The target is the bacterial small ribosomal subunit protein uS15. Its site is mostly helical, with nonpolar side chains bordered by polar and charged ones.

Target sequence: MNKDDIIKEFQIHDTDTGSTAVQIALLTARIRHLTEHLKNHPKDFHSRRGLMKMVGRRRKMLKYLMKKDPELYKQLLEKLSLRK

Starting 67-residue minibinder: SEEEMLEKAKEIAQASEEEQERILKEYKKAGYPKNFVYFIIVLAITKFNLSEEQQERLAKRADEVLN

A model of the two together, with the target as the first chain:
Amino acid sequence: MNKDDIIKEFQIHDTDTGSTAVQIALLTARIRHLTEHLKNHPKDFHSRRGLMKMVGRRRKMLKYLMKKDPELYKQLLEKLSLRK
Amino acid sequence: SEEEMLEKAKEIAQASEEEQERILKEYKKAGYPKNFVYFIIVLAITKFNLSEEQQERLAKRADEVLN
């Protein structure tokens, strides 16, 4: 991918939504880790409450991103379903 | 391309913290858009099994370099 292609894809929106995308990725990693923890500790109600708060926060950030940068939102959803 | 982005993400994910800062500064100097660099960070976080602490430090470092 050359520089001109990158500029067309990422600069057309003139908004700085990338930091939001990184925060969503961080939240997703925390949510996945805590979900696995709760499989082994189903009565850890403090962690379960924290998980629900993180899921809500991620949903709000995703709604913001969809409104501000729908193409980045689409790419982020695709990448977040990839684990490797 | 996606392959090129994954190669960049792998390099930064596997780099030491000092090297991560150097690489991010190189991207900034090369004139890559901020959202492209941030998306490289998203791929590093999601594809390369960094610890939660490593992920948070990388995200913070990217914000400090790009802003």

The binder lays helix 3 across target V22, A25, L76 and their neighbours, while the preceding loop meets target I6, I7 and F10. Helices 1 and 4 add salt bridges to target K79 and R30. All structures and outcomes here are computed predictions, plausible but untested by experiment. Each round changes the working design, the best binder so far.

## Round 1: Y38L

Binder Y38, in helix 3, rests against target G18, S19 and V22. Can leucine take its place?

Result: The modelled interface deteriorates sharply. No reliable pose emerges, suggesting that a branched side chain cannot replace the flat ring.

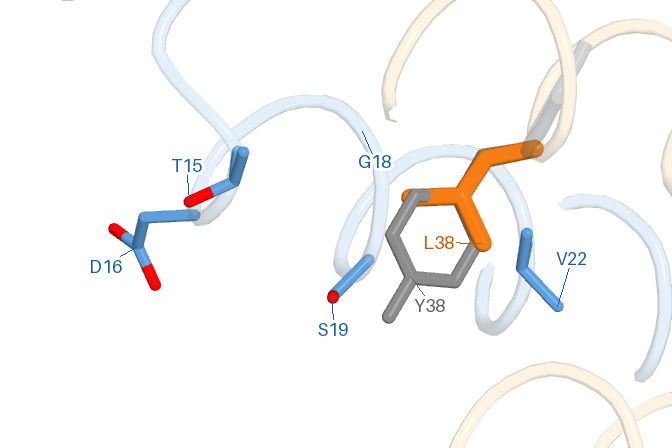
Y38L beside target G18, S19 and V22, with the old side chain gray, the new orange and target residues blue. Each close-up shows one of several predicted models, with close polar atoms joined by dashes; only those that persist from model to model count as bonds in the text.

## Round 2: Y38R and T46E

What happens when helix 3 takes on two charged side chains?

Result: A large predicted loss follows, with no dependable placement of the binder. Charge may suit neither the ring's site nor target L80, which binder T46 touched, but the two effects cannot be separated.

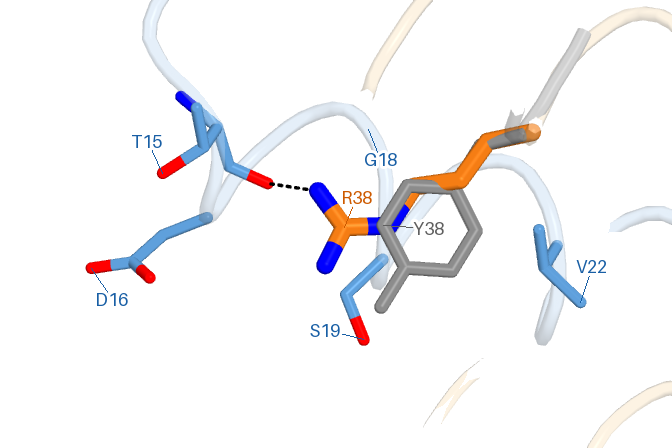
Y38R near target D16, G18, S19 and V22.

## Round 3: Y38I

How does isoleucine, nonpolar and branched near the backbone, fare here?

Result: It is predicted to impair binding. It touches target G18 but misses S19 and V22, and binder N35 loses its hydrogen bonds to target T17 and G18. Nonpolar character alone seems insufficient.

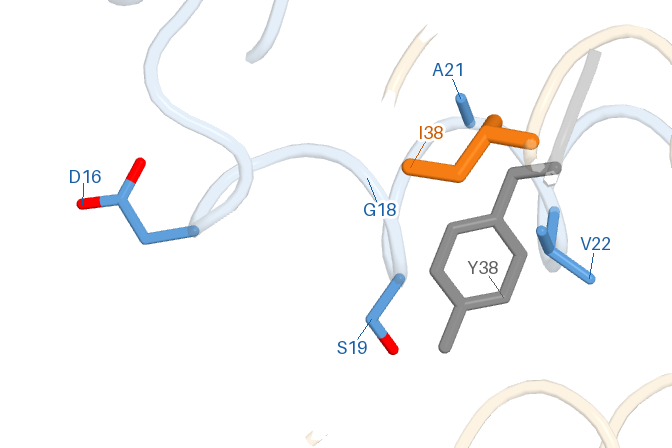
Y38I with target G18, S19, A21 and V22.

## Round 4: Y38F

What if the ring stays and only its hydroxyl goes?

Result: The modelled interface improves, and Y38F joins the working design. Phenylalanine covers the same target residues, G18, S19 and V22, perhaps sparing the cost of partly burying a hydroxyl.

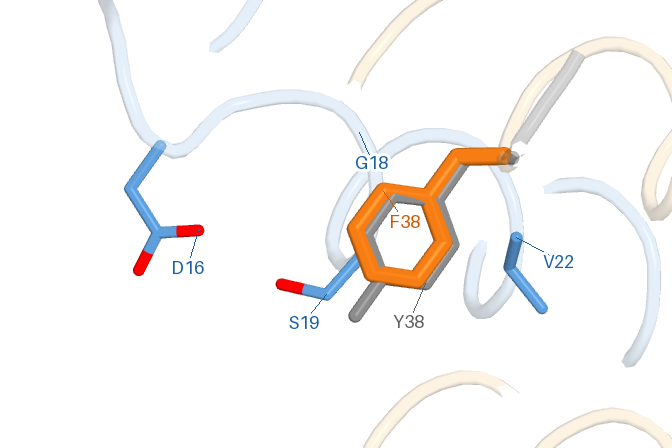
Y38F against target G18, S19 and V22.

## Round 5: Y32F

What does the same swap do in the loop before helix 3?

Result: It is expected to reduce affinity. The ring keeps target I6 but loses K3, and binder K47 loses a hydrogen bond to the backbone of target K79. This hydroxyl may help position its ring.

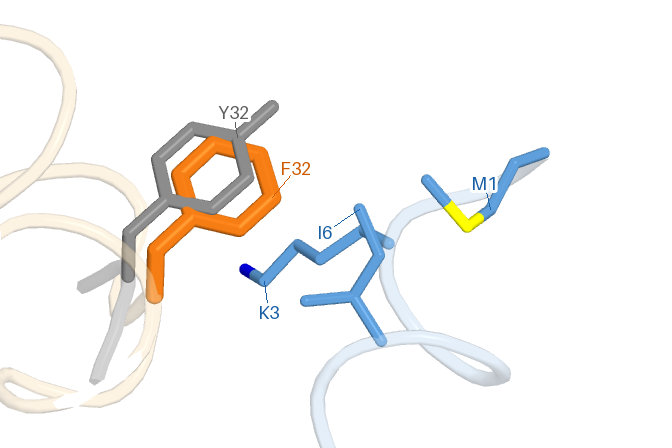
Y32F beside target M1, K3 and I6.

## Round 6: T46I

Binder T46, in helix 3, touches target L80. What does nonpolar isoleucine do there?

Result: Predicted binding is about the same, so threonine stays. Isoleucine additionally reaches target A25 and K79, but binder K47 loses its hydrogen bond to the latter's backbone, possibly cancelling the benefit.

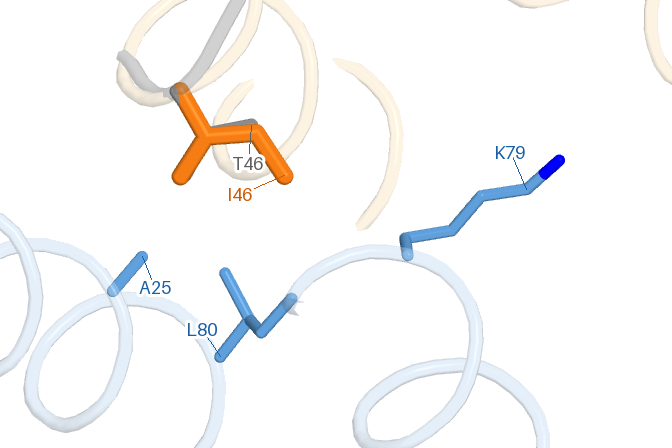
T46I among target A25, K79 and L80.

## Round 7: F39M

Binder F39, in helix 3, meets target F10, L72, Q75, L76 and K79. How does methionine compare?

Result: This is a predicted gain, and F39M is kept. Methionine holds all those partners except F10. Binder M5, N35 and V42 gain contact with target K79, L72 and L80 respectively, although binder K47 loses its hydrogen bond. A flexible chain may let the surroundings settle closer.

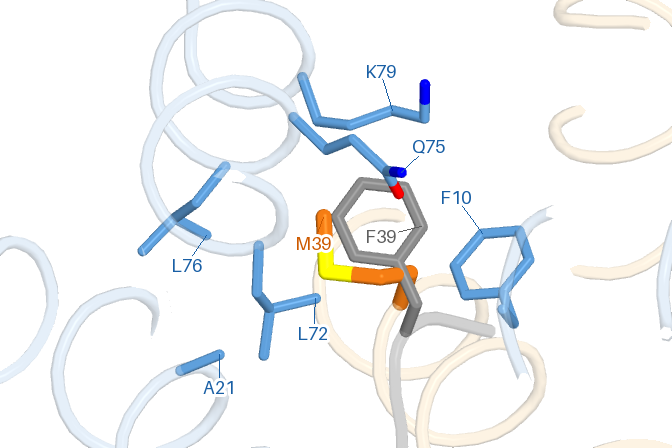
F39M amid target F10, L72, Q75, L76 and K79.

## Round 8: S1D

Does an acidic side chain at the binder's N-terminus matter?

Result: The modelled interface is no better or worse, and serine stays. Either residue only grazes target M1. Binder E2 loses its salt bridge to target K79 without evident cost.

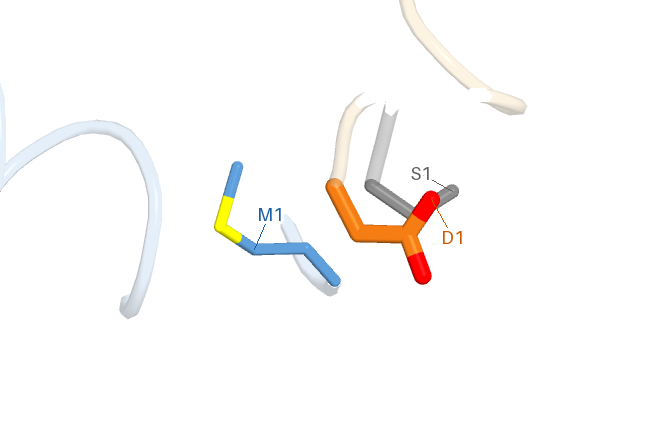
S1D next to target M1.

## Round 9: M5S

Binder M5, in helix 1, lies against target K79. What follows from shortening it to serine?

Result: Affinity is expected to fall. Serine has no stable partner, and binder E4 and A30 lose hydrogen bonds to target M1 and K3. The longer chain may brace this edge of the interface.

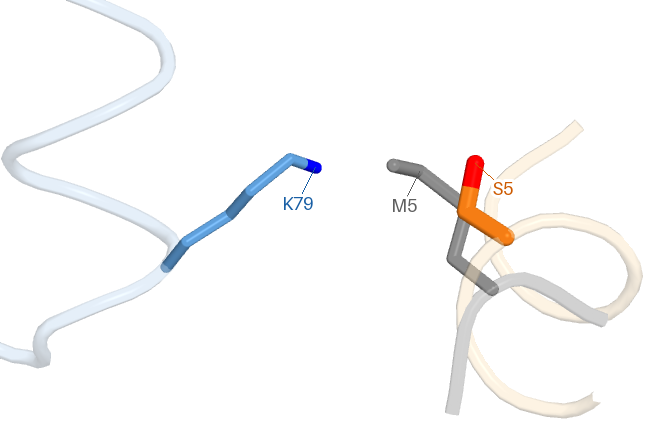
M5S near target K79.

## Round 10: E56A

Binder E56, in helix 4, forms a salt bridge with target R30. How does alanine fare?

Result: The design is inferior by the score. Alanine merely brushes target L26, and the missing charge pair is the likely cause.

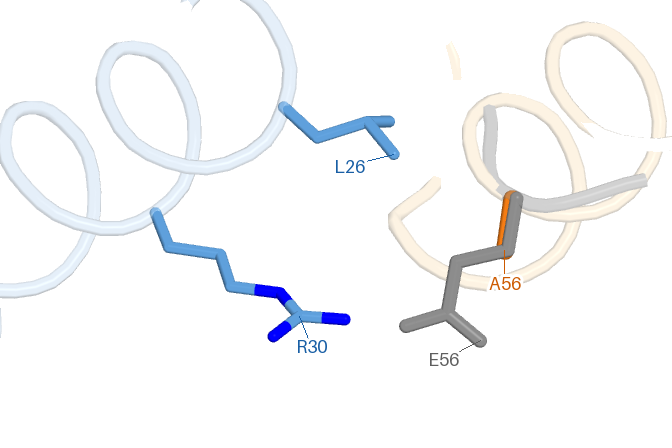
E56A with target L26 and R30.

## Round 11: E4P

Binder E4, early in helix 1, hydrogen-bonds to the backbone of target M1. What does proline do?

Result: Predicted binding holds level, and the change is not adopted. The bond gives way to a faint touch, so it seems dispensable. Proline is also often tolerated in a helix's first turn.

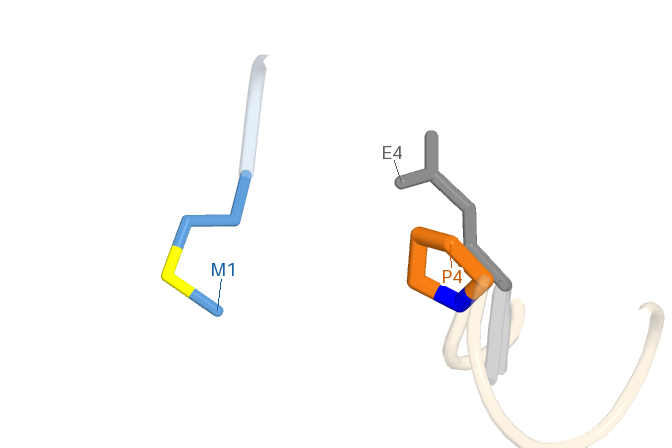
E4P beside target M1.

## Round 12: Q55E and E56Y

What if helix 4's negative charge moves back one position and a ring takes its place?

Result: The pair is predicted to impair binding severely, leaving no trustworthy pose. Binder Q55 had hydrogen-bonded to target R30 alongside the E56 salt bridge. Disturbing both may be responsible, though neither change is isolated.

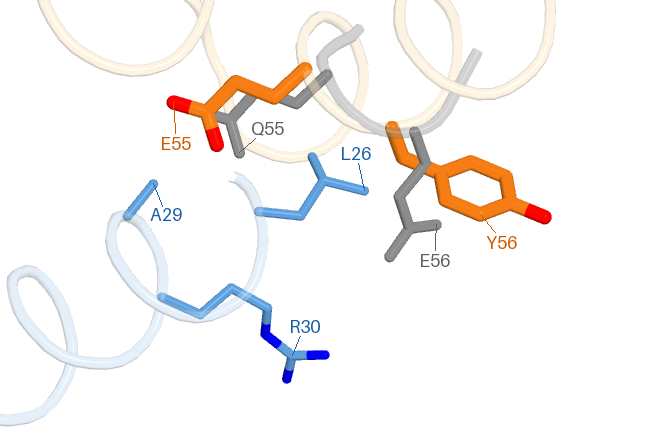
Q55E and E56Y near target L26, A29 and R30.

## Round 13: F36Q

Binder F36, in helix 3, sits on target I6 and F10. Can glutamine serve?

Result: The modelled interface deteriorates. Glutamine makes no lasting contact, and hydrogen bonds to target M1 and K3 disappear elsewhere. A polar amide probably matches this nonpolar patch poorly.

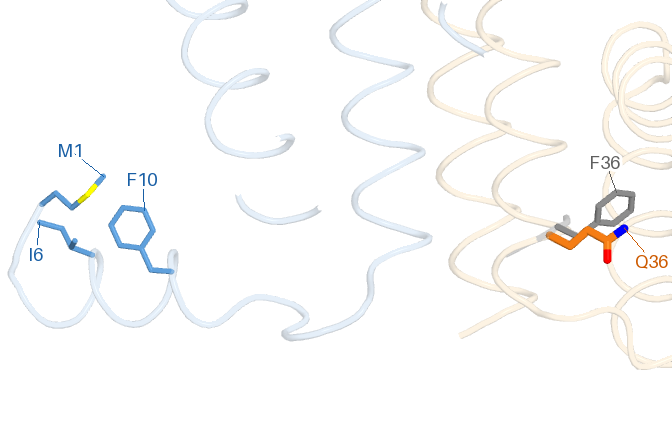
F36Q with target M1, I6 and F10.

## Round 14: F38Q

How does glutamine fare in place of binder F38, now over target G18 and V22?

Result: The predicted loss is large, and the binder finds no convincing pose. Glycine leaves the target's backbone exposed, and a flat ring probably covers it better than the other shapes tried.

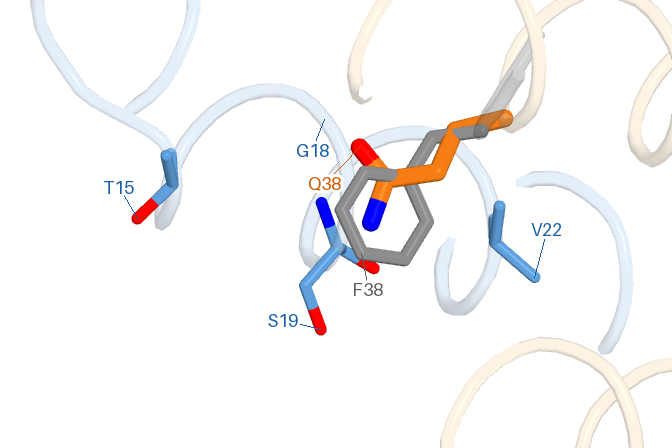
F38Q beside target G18, S19 and V22.

## Round 15: V42M and L43Y

What do two larger side chains do in the middle of helix 3?

Result: They are expected to reduce affinity greatly. Binder V42 had nestled among target A21, V22, A25, L76 and L80, with binder L43 on target K79. In a different pose, methionine meets target R48 and L51, while tyrosine touches target T35 and hydrogen-bonds to E36. Either change could be crowding the original site.

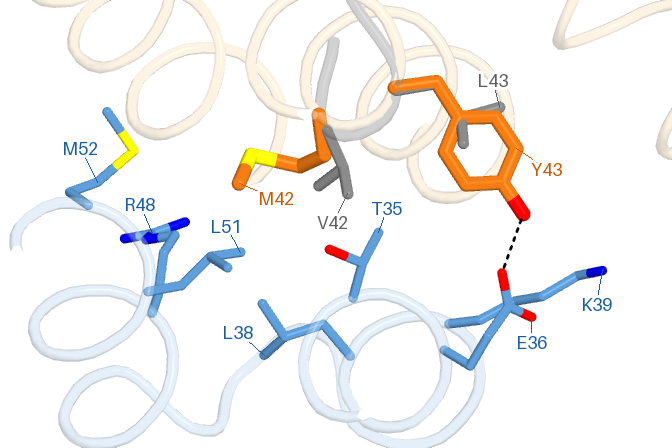
V42M and L43Y near target T35, E36, R48 and L51, with the old binder laid onto the new pose.

## Round 16: Q55D

Binder Q55 hydrogen-bonds to target R30. What happens with negatively charged aspartate?

Result: The design is far inferior by the score. The pose changes, and aspartate pairs with target R59 instead. Its shorter reach or added charge may matter, but the contacts do not explain so large an effect.

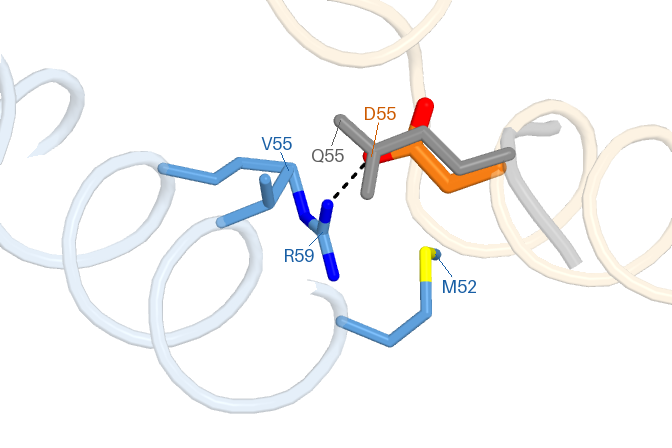
Q55D near target M52, V55 and R59, with the old binder laid onto the new pose.

## Round 17: T46I and D63N

How does isoleucine at binder position 46 fare alongside a neutral amide at 63, in helix 4?

Result: Together they are predicted to improve binding, and both are kept. Isoleucine adds target T28 and A29 to threonine's partners, A25 and L80. Position 63 gives up its hydrogen bond to target S19, while binder N67 gains one to target D16. Broader packing may help, but T46I alone was neutral in an earlier working design, so neither change can claim the credit.

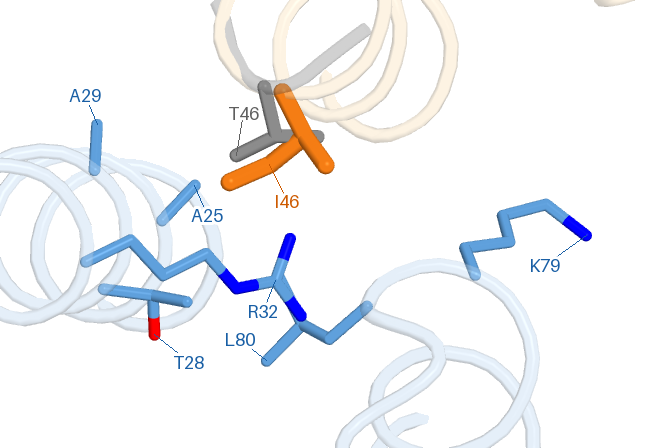
T46I among target A25, T28, A29 and L80.

## Round 18: N67L

What does leucine do at the binder's C-terminus?

Result: Predicted binding is essentially unchanged, so asparagine stays. Packing on target T15 replaces the hydrogen bond to D16. Binder N63 gains a bond to target S19 while those to target M1 and K3 vanish, apparently an even trade.

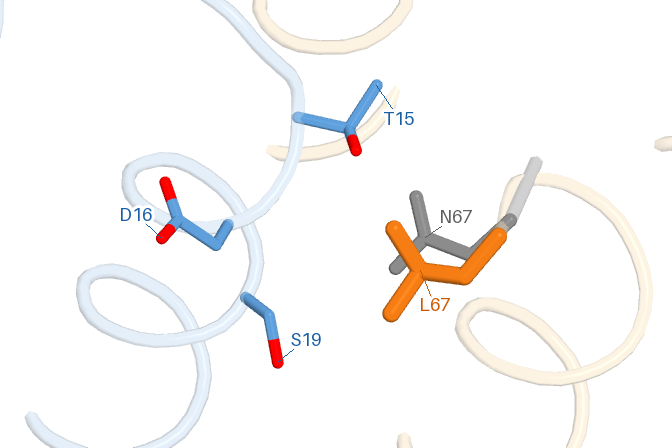
N67L beside target T15, D16 and S19.

## What the target wants

The best design carries Y38F, F39M, T46I and D63N. Its interface is confidently modelled and represents a large predicted gain over the start.

Final sequence: SEEEMLEKAKEIAQASEEEQERILKEYKKAGYPKNFVFMIIVLAIIKFNLSEEQQERLAKRANEVLN

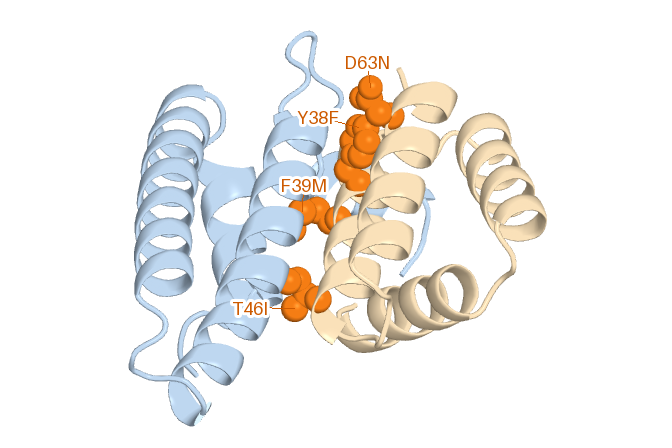
The final complex, with the target pale blue, the binder pale orange and side chains that differ from the start as orange spheres.

The predictions favor a largely nonpolar face on binder helix 3. Position 38 wants an aromatic ring over target G18 and V22, with phenylalanine the best tried. Position 39 prefers flexible methionine against target L72 and L76, and position 36 prefers phenylalanine to glutamine on target I6 and F10. Compact binder V42 fills the centre, and I46 is favored in combination with N63.

Around that core, the predictions favor keeping binder M5, Y32, Q55 and E56. The last two engage target R30 in earlier models, although binder E52 provides that contact in the final one. Binder positions 1, 4 and 67 tolerate the changes tried. The models argue against non-aromatic residues at 38, enlarging 42 and 43 together, aspartate at 55 and removing the acid at 56.